Interviewer: What is the target, and where does the binder sit?

Designer: It is a C2 domain-containing protein from Chlorophyta, possibly just one domain of it. A 93-residue helical minibinder lies across its strands and reaches a helix near its C-terminus. Every structure and outcome here comes from computation, and none is measured.

Interviewer: The target sequence is: MTDLKKLGSGPHELRVEVNCCNVKKIDLKFYGIEKPTCKVVLTYKDQKYESATLPGLDPTWEEEFVFCVDDYENDKVSAVFYMGDQKLGDEQHFALNKLLRGKQTFKGLIVPGGKADFMFTALNFGEEKAEEENDAFMDFL

The starting binder is: SPLLKVPPGEEPNYDALAAEVLRVVIRKIKEKGLGTKLTKKQMIDVAWDVGEELAKEFKKANPNVSEKDLQAIEREFSEPAMKQIRRLMAALN

Co-folded model of the target and the binder:
């Protein structure tokens, strides 16, 4: 039975911002790469988005994709990093069931030589938790 | 940090580590020579460096952790690191 607190009034959409990566620690010689490029591919069921292929080891994409989500309790978004035609690292899966409704959540894709950054925002689904857990931060300022 | 030592198969209490995460954030900002107003890319870079450092400290506290689990822990630390960075930037600006 679907948790009524997670049902919204609009379509269940996941906004994914693909911001940047830094893979400067990669061993280019081991991978046989002379002119590195970076691309990420995100998949949810039959929905697939690819970032631009940008040159270098730390490009900035600043791209946004929107997935239509139905079973957010059990479904995951998959992400794969490519340098040229080579897949770097394993496909990684990001669960959706703990996302906070309407809040950006930082998600990192870890690959050989570095990381790529995603921001996930659950639109019209997700938990209704307050950010009162952050009050301890103010005690240190 | 004693808060980093956990029983096998368990994760750190990230909420209890908030103060340590913030201290590492501040140190990384200073080490990188950054001011009090970071670009989005600079915040992301700091979050990754904080996550990497905390994962190394986690490994020291839990030497039998698998490499797969350590990578997952490193990824998990980056999220609270970004949270503390955003709060710090809001407080400073």
């Amino acid at each position: 039975m679907t948790d009524l607190k997670k049902l919204g009034s609009g379509p269940h959409e996941l906004r994914v911002e693909v911001n940047c990566c830094n893979v400067k620690k990669i061993d280019l010689k081991f991978y046989g790469i002379e002119k590195p490029t970076c691309k990420v591919v995100l998949t949810y069921k039959d929905q697939k988005y690819e970032s631009a292929t940008l040159p270098g080891l730390d490009p900035t994409w600043e791209e946004e994709f929107v997935f239509c989500v139905d079973d957010y309790e059990n479904d995951k978004v998959s992400a794969v990093f490519y340098m040229g035609d080579q897949k770097l690292g394993d496909e990684q899966h990001f669960a959706l069931n703990k996302l906070l409704r309407g809040k950006q959540t930082f998600k990192g894709l870890i690959v050989p030589g570095g990381k790529a950054d995603f921001m996930f925002t659950a639109l019209n689904f997700g938990e209704e938790k307050a950010e009162e857990e952050n009050d301890a931060f103010m005690d240190f300022l | 940090s004693p808060l980093l030592k956990v029983p096998p198969g368990e994760e750190p209490n990230y909420d209890a580590l908030a103060a340590e995460v913030l201290r590492v954030v501040i140190r990384k900002i200073k080490e990188k020579g950054l001011g009090t107003k970071l670009t989005k890319k600079q915040m992301i870079d700091v979050a990754w460096d904080v996550g990497e450092e905390l994962a190394k400290e986690f490994k020291k506290a839990n030497p039998n952790v698998s490499e797969k689990d350590l990578q997952a822990i490193e990824r998990e630390f980056s999220e609270p690191a970004m949270k503390q960075i955003r709060r710090l930037m809001a407080a400073l600006n």

How does binding shift, if at all, with R87M in the binder's third helix?

Designer: It is predicted to shift downward. R87 only brushes the target from N134 to F137, and the methionine version cannot be placed reliably, so the contacts don't explain the loss.

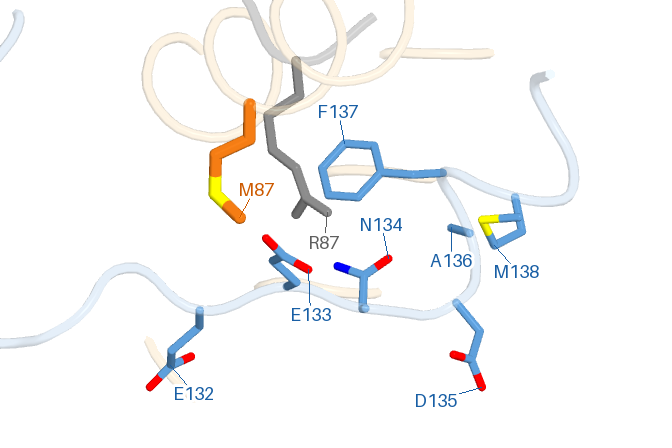
R87M beside target residues E132 to M138, with the old side chain gray, the new one orange and the target blue. Each close-up shows one of several predicted models, with close polar atoms joined by dashes; a bond that most other predictions lack is treated as absent in the text.

Interviewer: Does A47L, in the second helix, hurt or help?

Designer: It hurts predicted binding badly. A47 rests against the target's F106. The leucine candidate's placement is uncertain, but there is probably no room for a larger side chain.

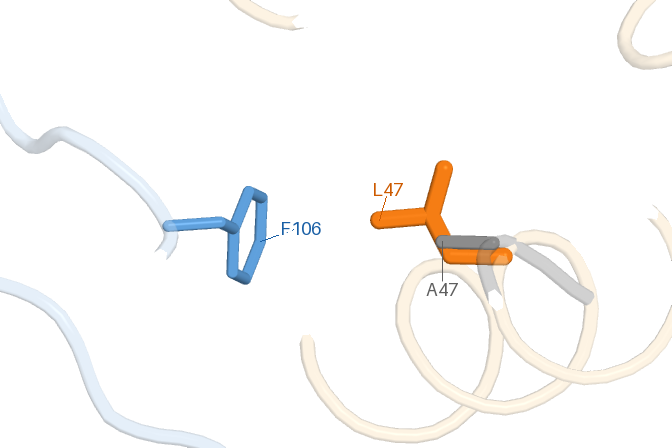
A47L beside target F106.

Interviewer: Is E74Q, in the third helix, worth pursuing?

Designer: No, it is expected to bind worse. E74 touches target I110 and forms a salt bridge with K115. No dependable arrangement emerges with glutamine, though losing the negative charge is a plausible cause.

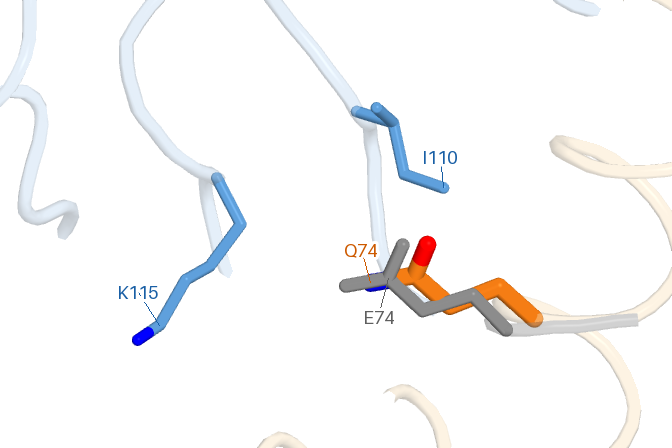
E74Q with target I110 and K115.

Interviewer: Assume R75L is introduced next door. Is binding predicted to drop?

Designer: No, it is predicted to stay about level, so the starting design stands. Leucine keeps arginine's contacts with target G108 and I110 but loses F94 and the hydrogen bond to Q92. Binder R23 and L88 gain contacts with the target's helix, perhaps compensating.

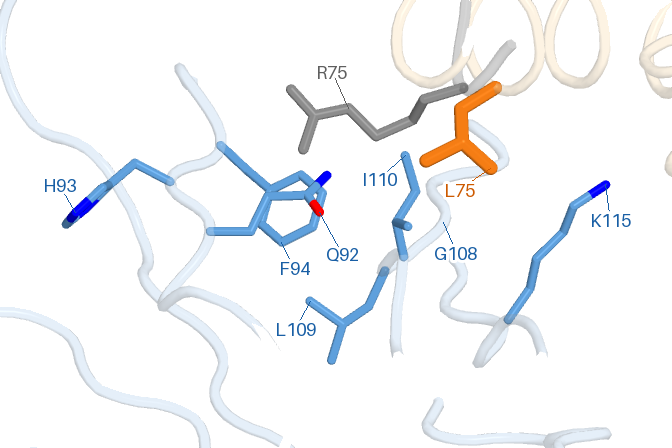
R75L with target Q92, F94, G108 and I110.

Interviewer: What's the verdict on A19V, in the first helix?

Designer: Neutral, with modelled binding about the same. Valine reaches target F140 where alanine has no lasting contact, but that apparently adds little, and the change is not kept.

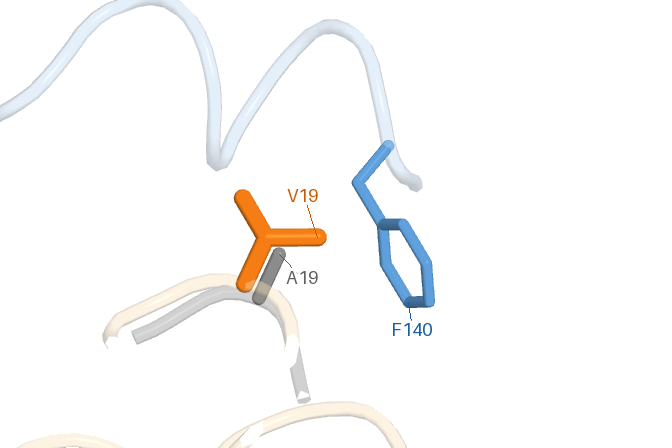
A19V beside target F140.

Interviewer: How does binding shift with R86F, in the third helix?

Designer: Upward, in the prediction, making this the best design so far. Arginine hydrogen-bonds to target Q104 and lies against M119, while phenylalanine keeps only M119. An aromatic ring may suit that greasy methionine, even though binder I44 and W48 give up some contacts.

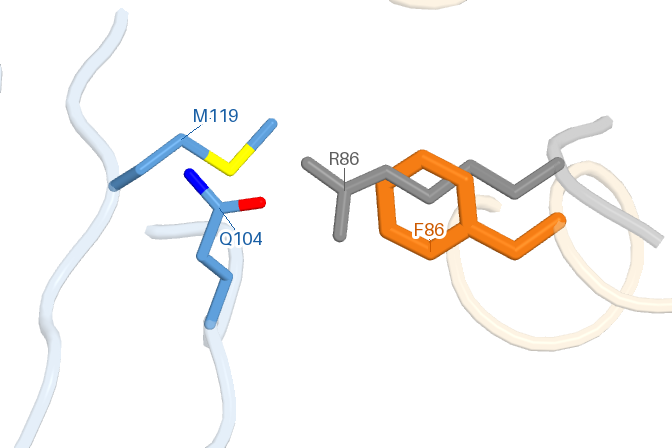
R86F with target Q104 and M119.

Interviewer: With R86F carried forward, does I44K hurt or help?

Designer: It is predicted to hurt a great deal. In the second helix, I44 sits against target N19, F106 and D117. The lysine version has no trustworthy placement, but burying a charge beside F106 probably costs more than D117 could repay.

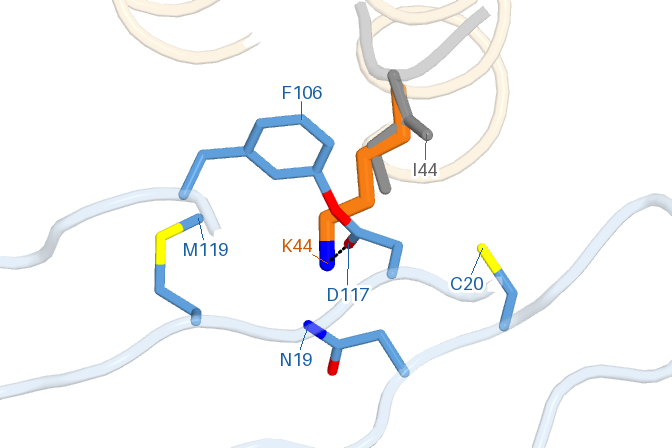
I44K with target N19, F106 and D117.

Interviewer: Is L22V, in the first helix, worth pursuing?

Designer: No, its computed binding is weaker. Leucine reaches target F137, whereas the shorter valine holds no contact, suggesting that reach matters. Binder S78 and E79 also lose their packing against target F106 and T105.

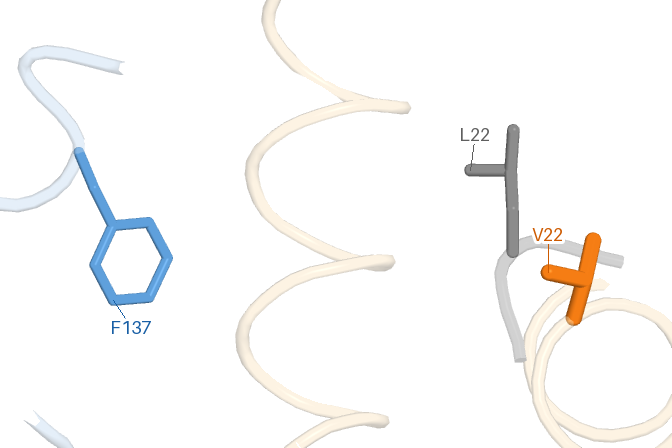
L22V beside target F137.

Interviewer: Suppose R75Q goes in. Is binding predicted to drop?

Designer: No, it is predicted to rise, and R75Q joins R86F. Glutamine keeps the hydrogen bond to target Q92, adds others to the backbone of G108 and I110, and extends the packing to L109. Its amide can both donate and accept hydrogen bonds, which may suit this strand better than arginine or leucine does.

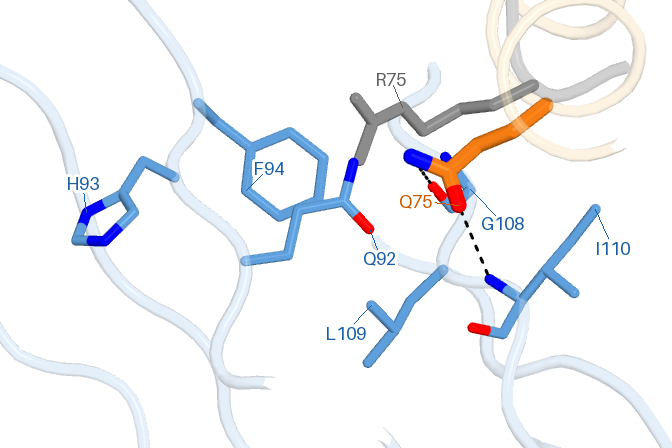
R75Q with target Q92, G108, L109 and I110.

Interviewer: What's the verdict on M82Y, in the third helix?

Designer: Unfavourable, with weaker predicted binding. Both side chains lie against target F106 and M119. Elsewhere, binder R87 gains a salt bridge, but K40 loses one, and A19 and F86 lose target F140 and Q104. The new ring may crowd F86, one helical turn away.

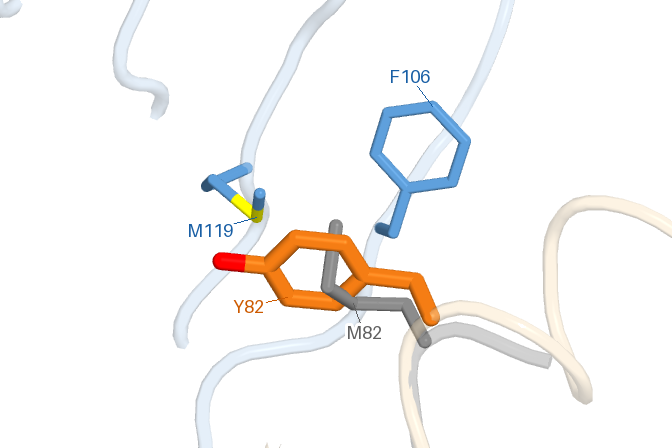
M82Y with target F106 and M119.

Interviewer: How does binding shift with K83N/R87I/L88A, further along that helix?

Designer: It is predicted to shift sharply downward. K83's salt bridge to target E133 disappears, as does R87's hydrogen bond to that residue's backbone, and their replacements only graze the target. A88 still meets target F137. Losing positive charge beside an acidic loop is a likely cause, but no single change can be blamed.

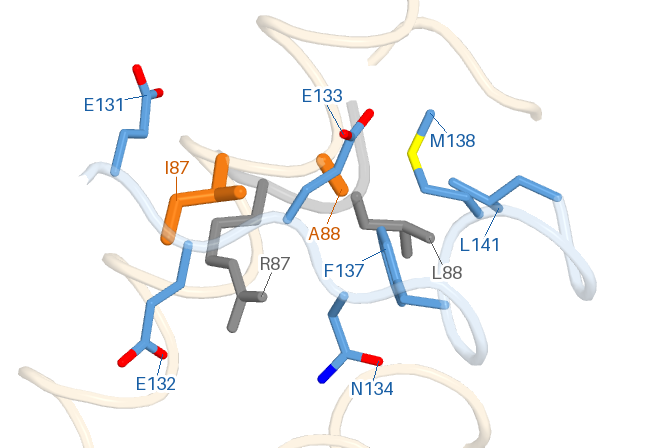
R87I/L88A with target E131 to N134 and F137.

Interviewer: Does P80A hurt or help?

Designer: It helps greatly in the prediction and is carried forward. Neither residue keeps in touch with the target, and binder K40 loses its salt bridge to target E62, so contacts don't explain the gain. Proline disrupts helical hydrogen bonding, and alanine may steady the third helix.

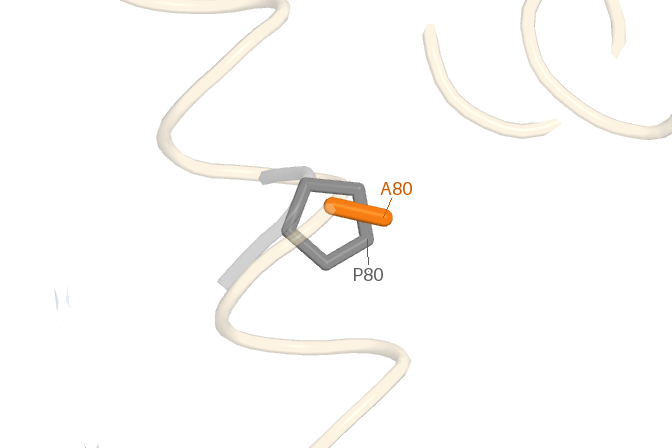
P80A, with no target residue near enough to draw.

Interviewer: Is A19P worth pursuing?

Designer: Not for binding, which is predicted to be essentially unchanged, so alanine stays. Proline loses only a glancing contact with target F140. Together with the valine result, this suggests a tolerant position.

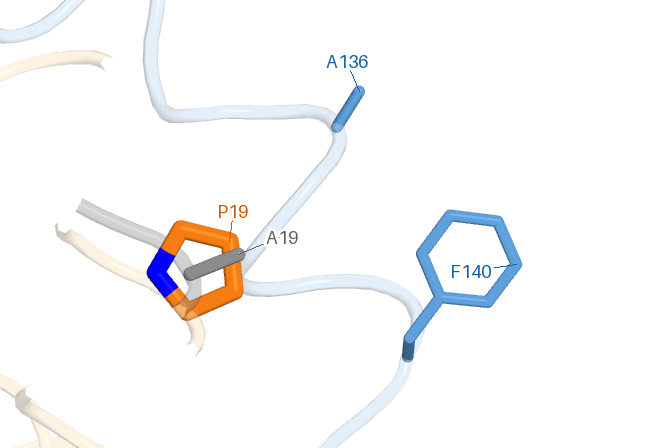
A19P with target A136 and F140.

Interviewer: Assume F86A is introduced. Is binding predicted to drop?

Designer: Yes, it is predicted to drop steeply. In the best design so far, F86 only skims target Q104 and M119, and alanine holds neither. Binder Q75 also loses its hydrogen bond to target I110's backbone. Bulk in this region may help seat the helix.

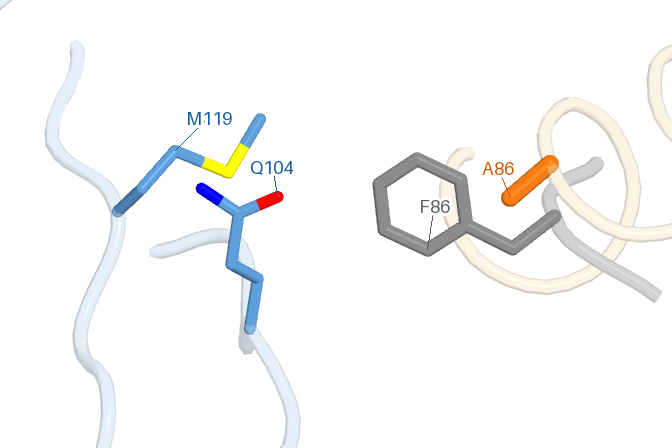
F86A with target Q104 and M119.

Interviewer: What's the verdict on M82Y/K83R/F86A?

Designer: Favourable: predicted binding improves, and all three are kept. Y82 covers target F106 and M119, where M82 now reaches only F106. R83 lightly touches target T105 and E131, unlike K83, and A86 makes no stable contact. M82Y and F86A each fare worse alone, so one ring near M119 may be better than two or none. That is an inference, since K83R is never isolated and the lone M82Y candidate lacks P80A.

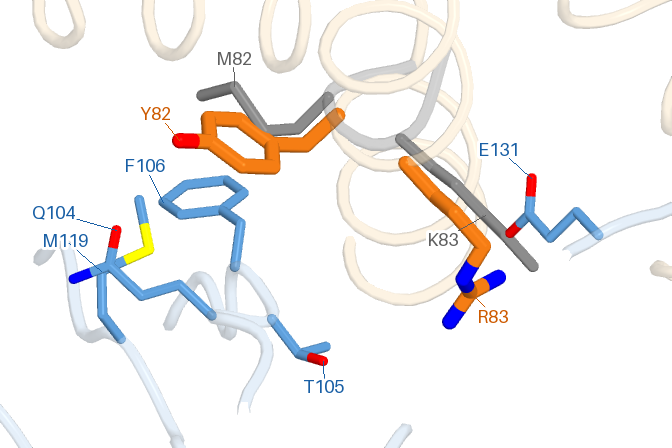
M82Y/K83R with target T105, F106, M119 and E131.

Interviewer: How does binding shift with W48E, in the second helix?

Designer: It is expected to shift downward. Tryptophan spans target F106, G108, I110 and K115 and hydrogen-bonds to D117. Glutamate keeps only K115, forming a salt bridge, and brings a negative charge close to D117. Lost packing and repulsion probably outweigh the new bridge.

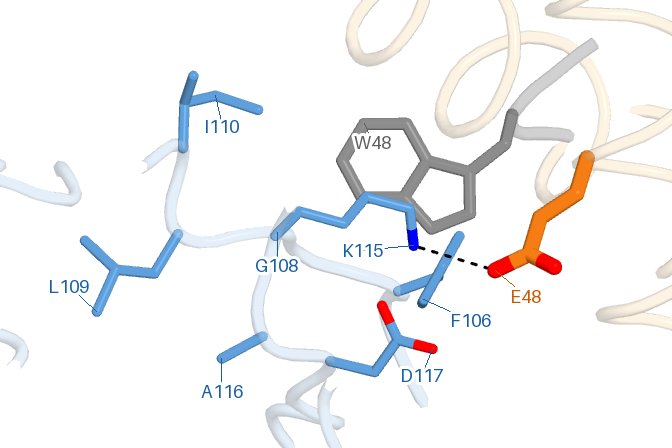
W48E with target F106, I110, K115 and D117.

Interviewer: Which design is best overall?

Designer: The one carrying R75Q/P80A/M82Y/K83R/R86A relative to the start. It is predicted to bind far better, with a confidently modelled interface. Its sequence is: SPLLKVPPGEEPNYDALAAEVLRVVIRKIKEKGLGTKLTKKQMIDVAWDVGEELAKEFKKANPNVSEKDLQAIEQEFSEAAYRQIARLMAALN

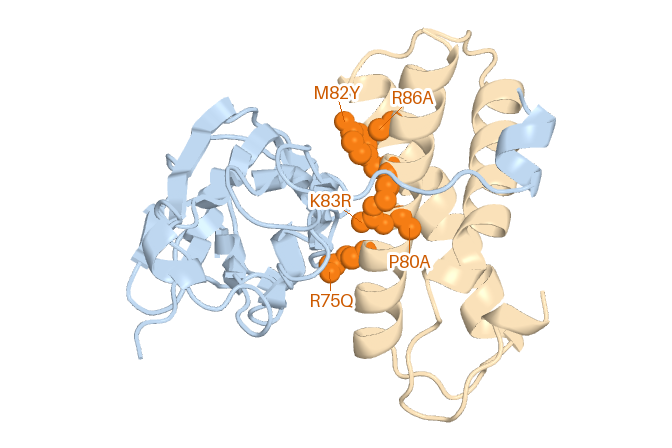
The final complex, with the target pale blue, the binder pale orange and the changed side chains as orange spheres.

Interviewer: What does this target want from a binder?

Designer: The predictions favor a close hydrophobic fit over target F106 and M119, with the binder supplying nonpolar I44, small A47, broad W48 and an aromatic ring at 82 or 86. Around that patch, they favor glutamine at 75 for backbone hydrogen bonding, glutamate at 74, leucine at 22 to reach target F137, and arginine at 87 beside the acidic loop. Alanine is preferred to proline at 80, while 19 tolerates both replacements tried. They argue against bulk at 47, lysine at 44, glutamate at 48, a shorter side chain at 22 and, more tentatively, rings at both 82 and 86.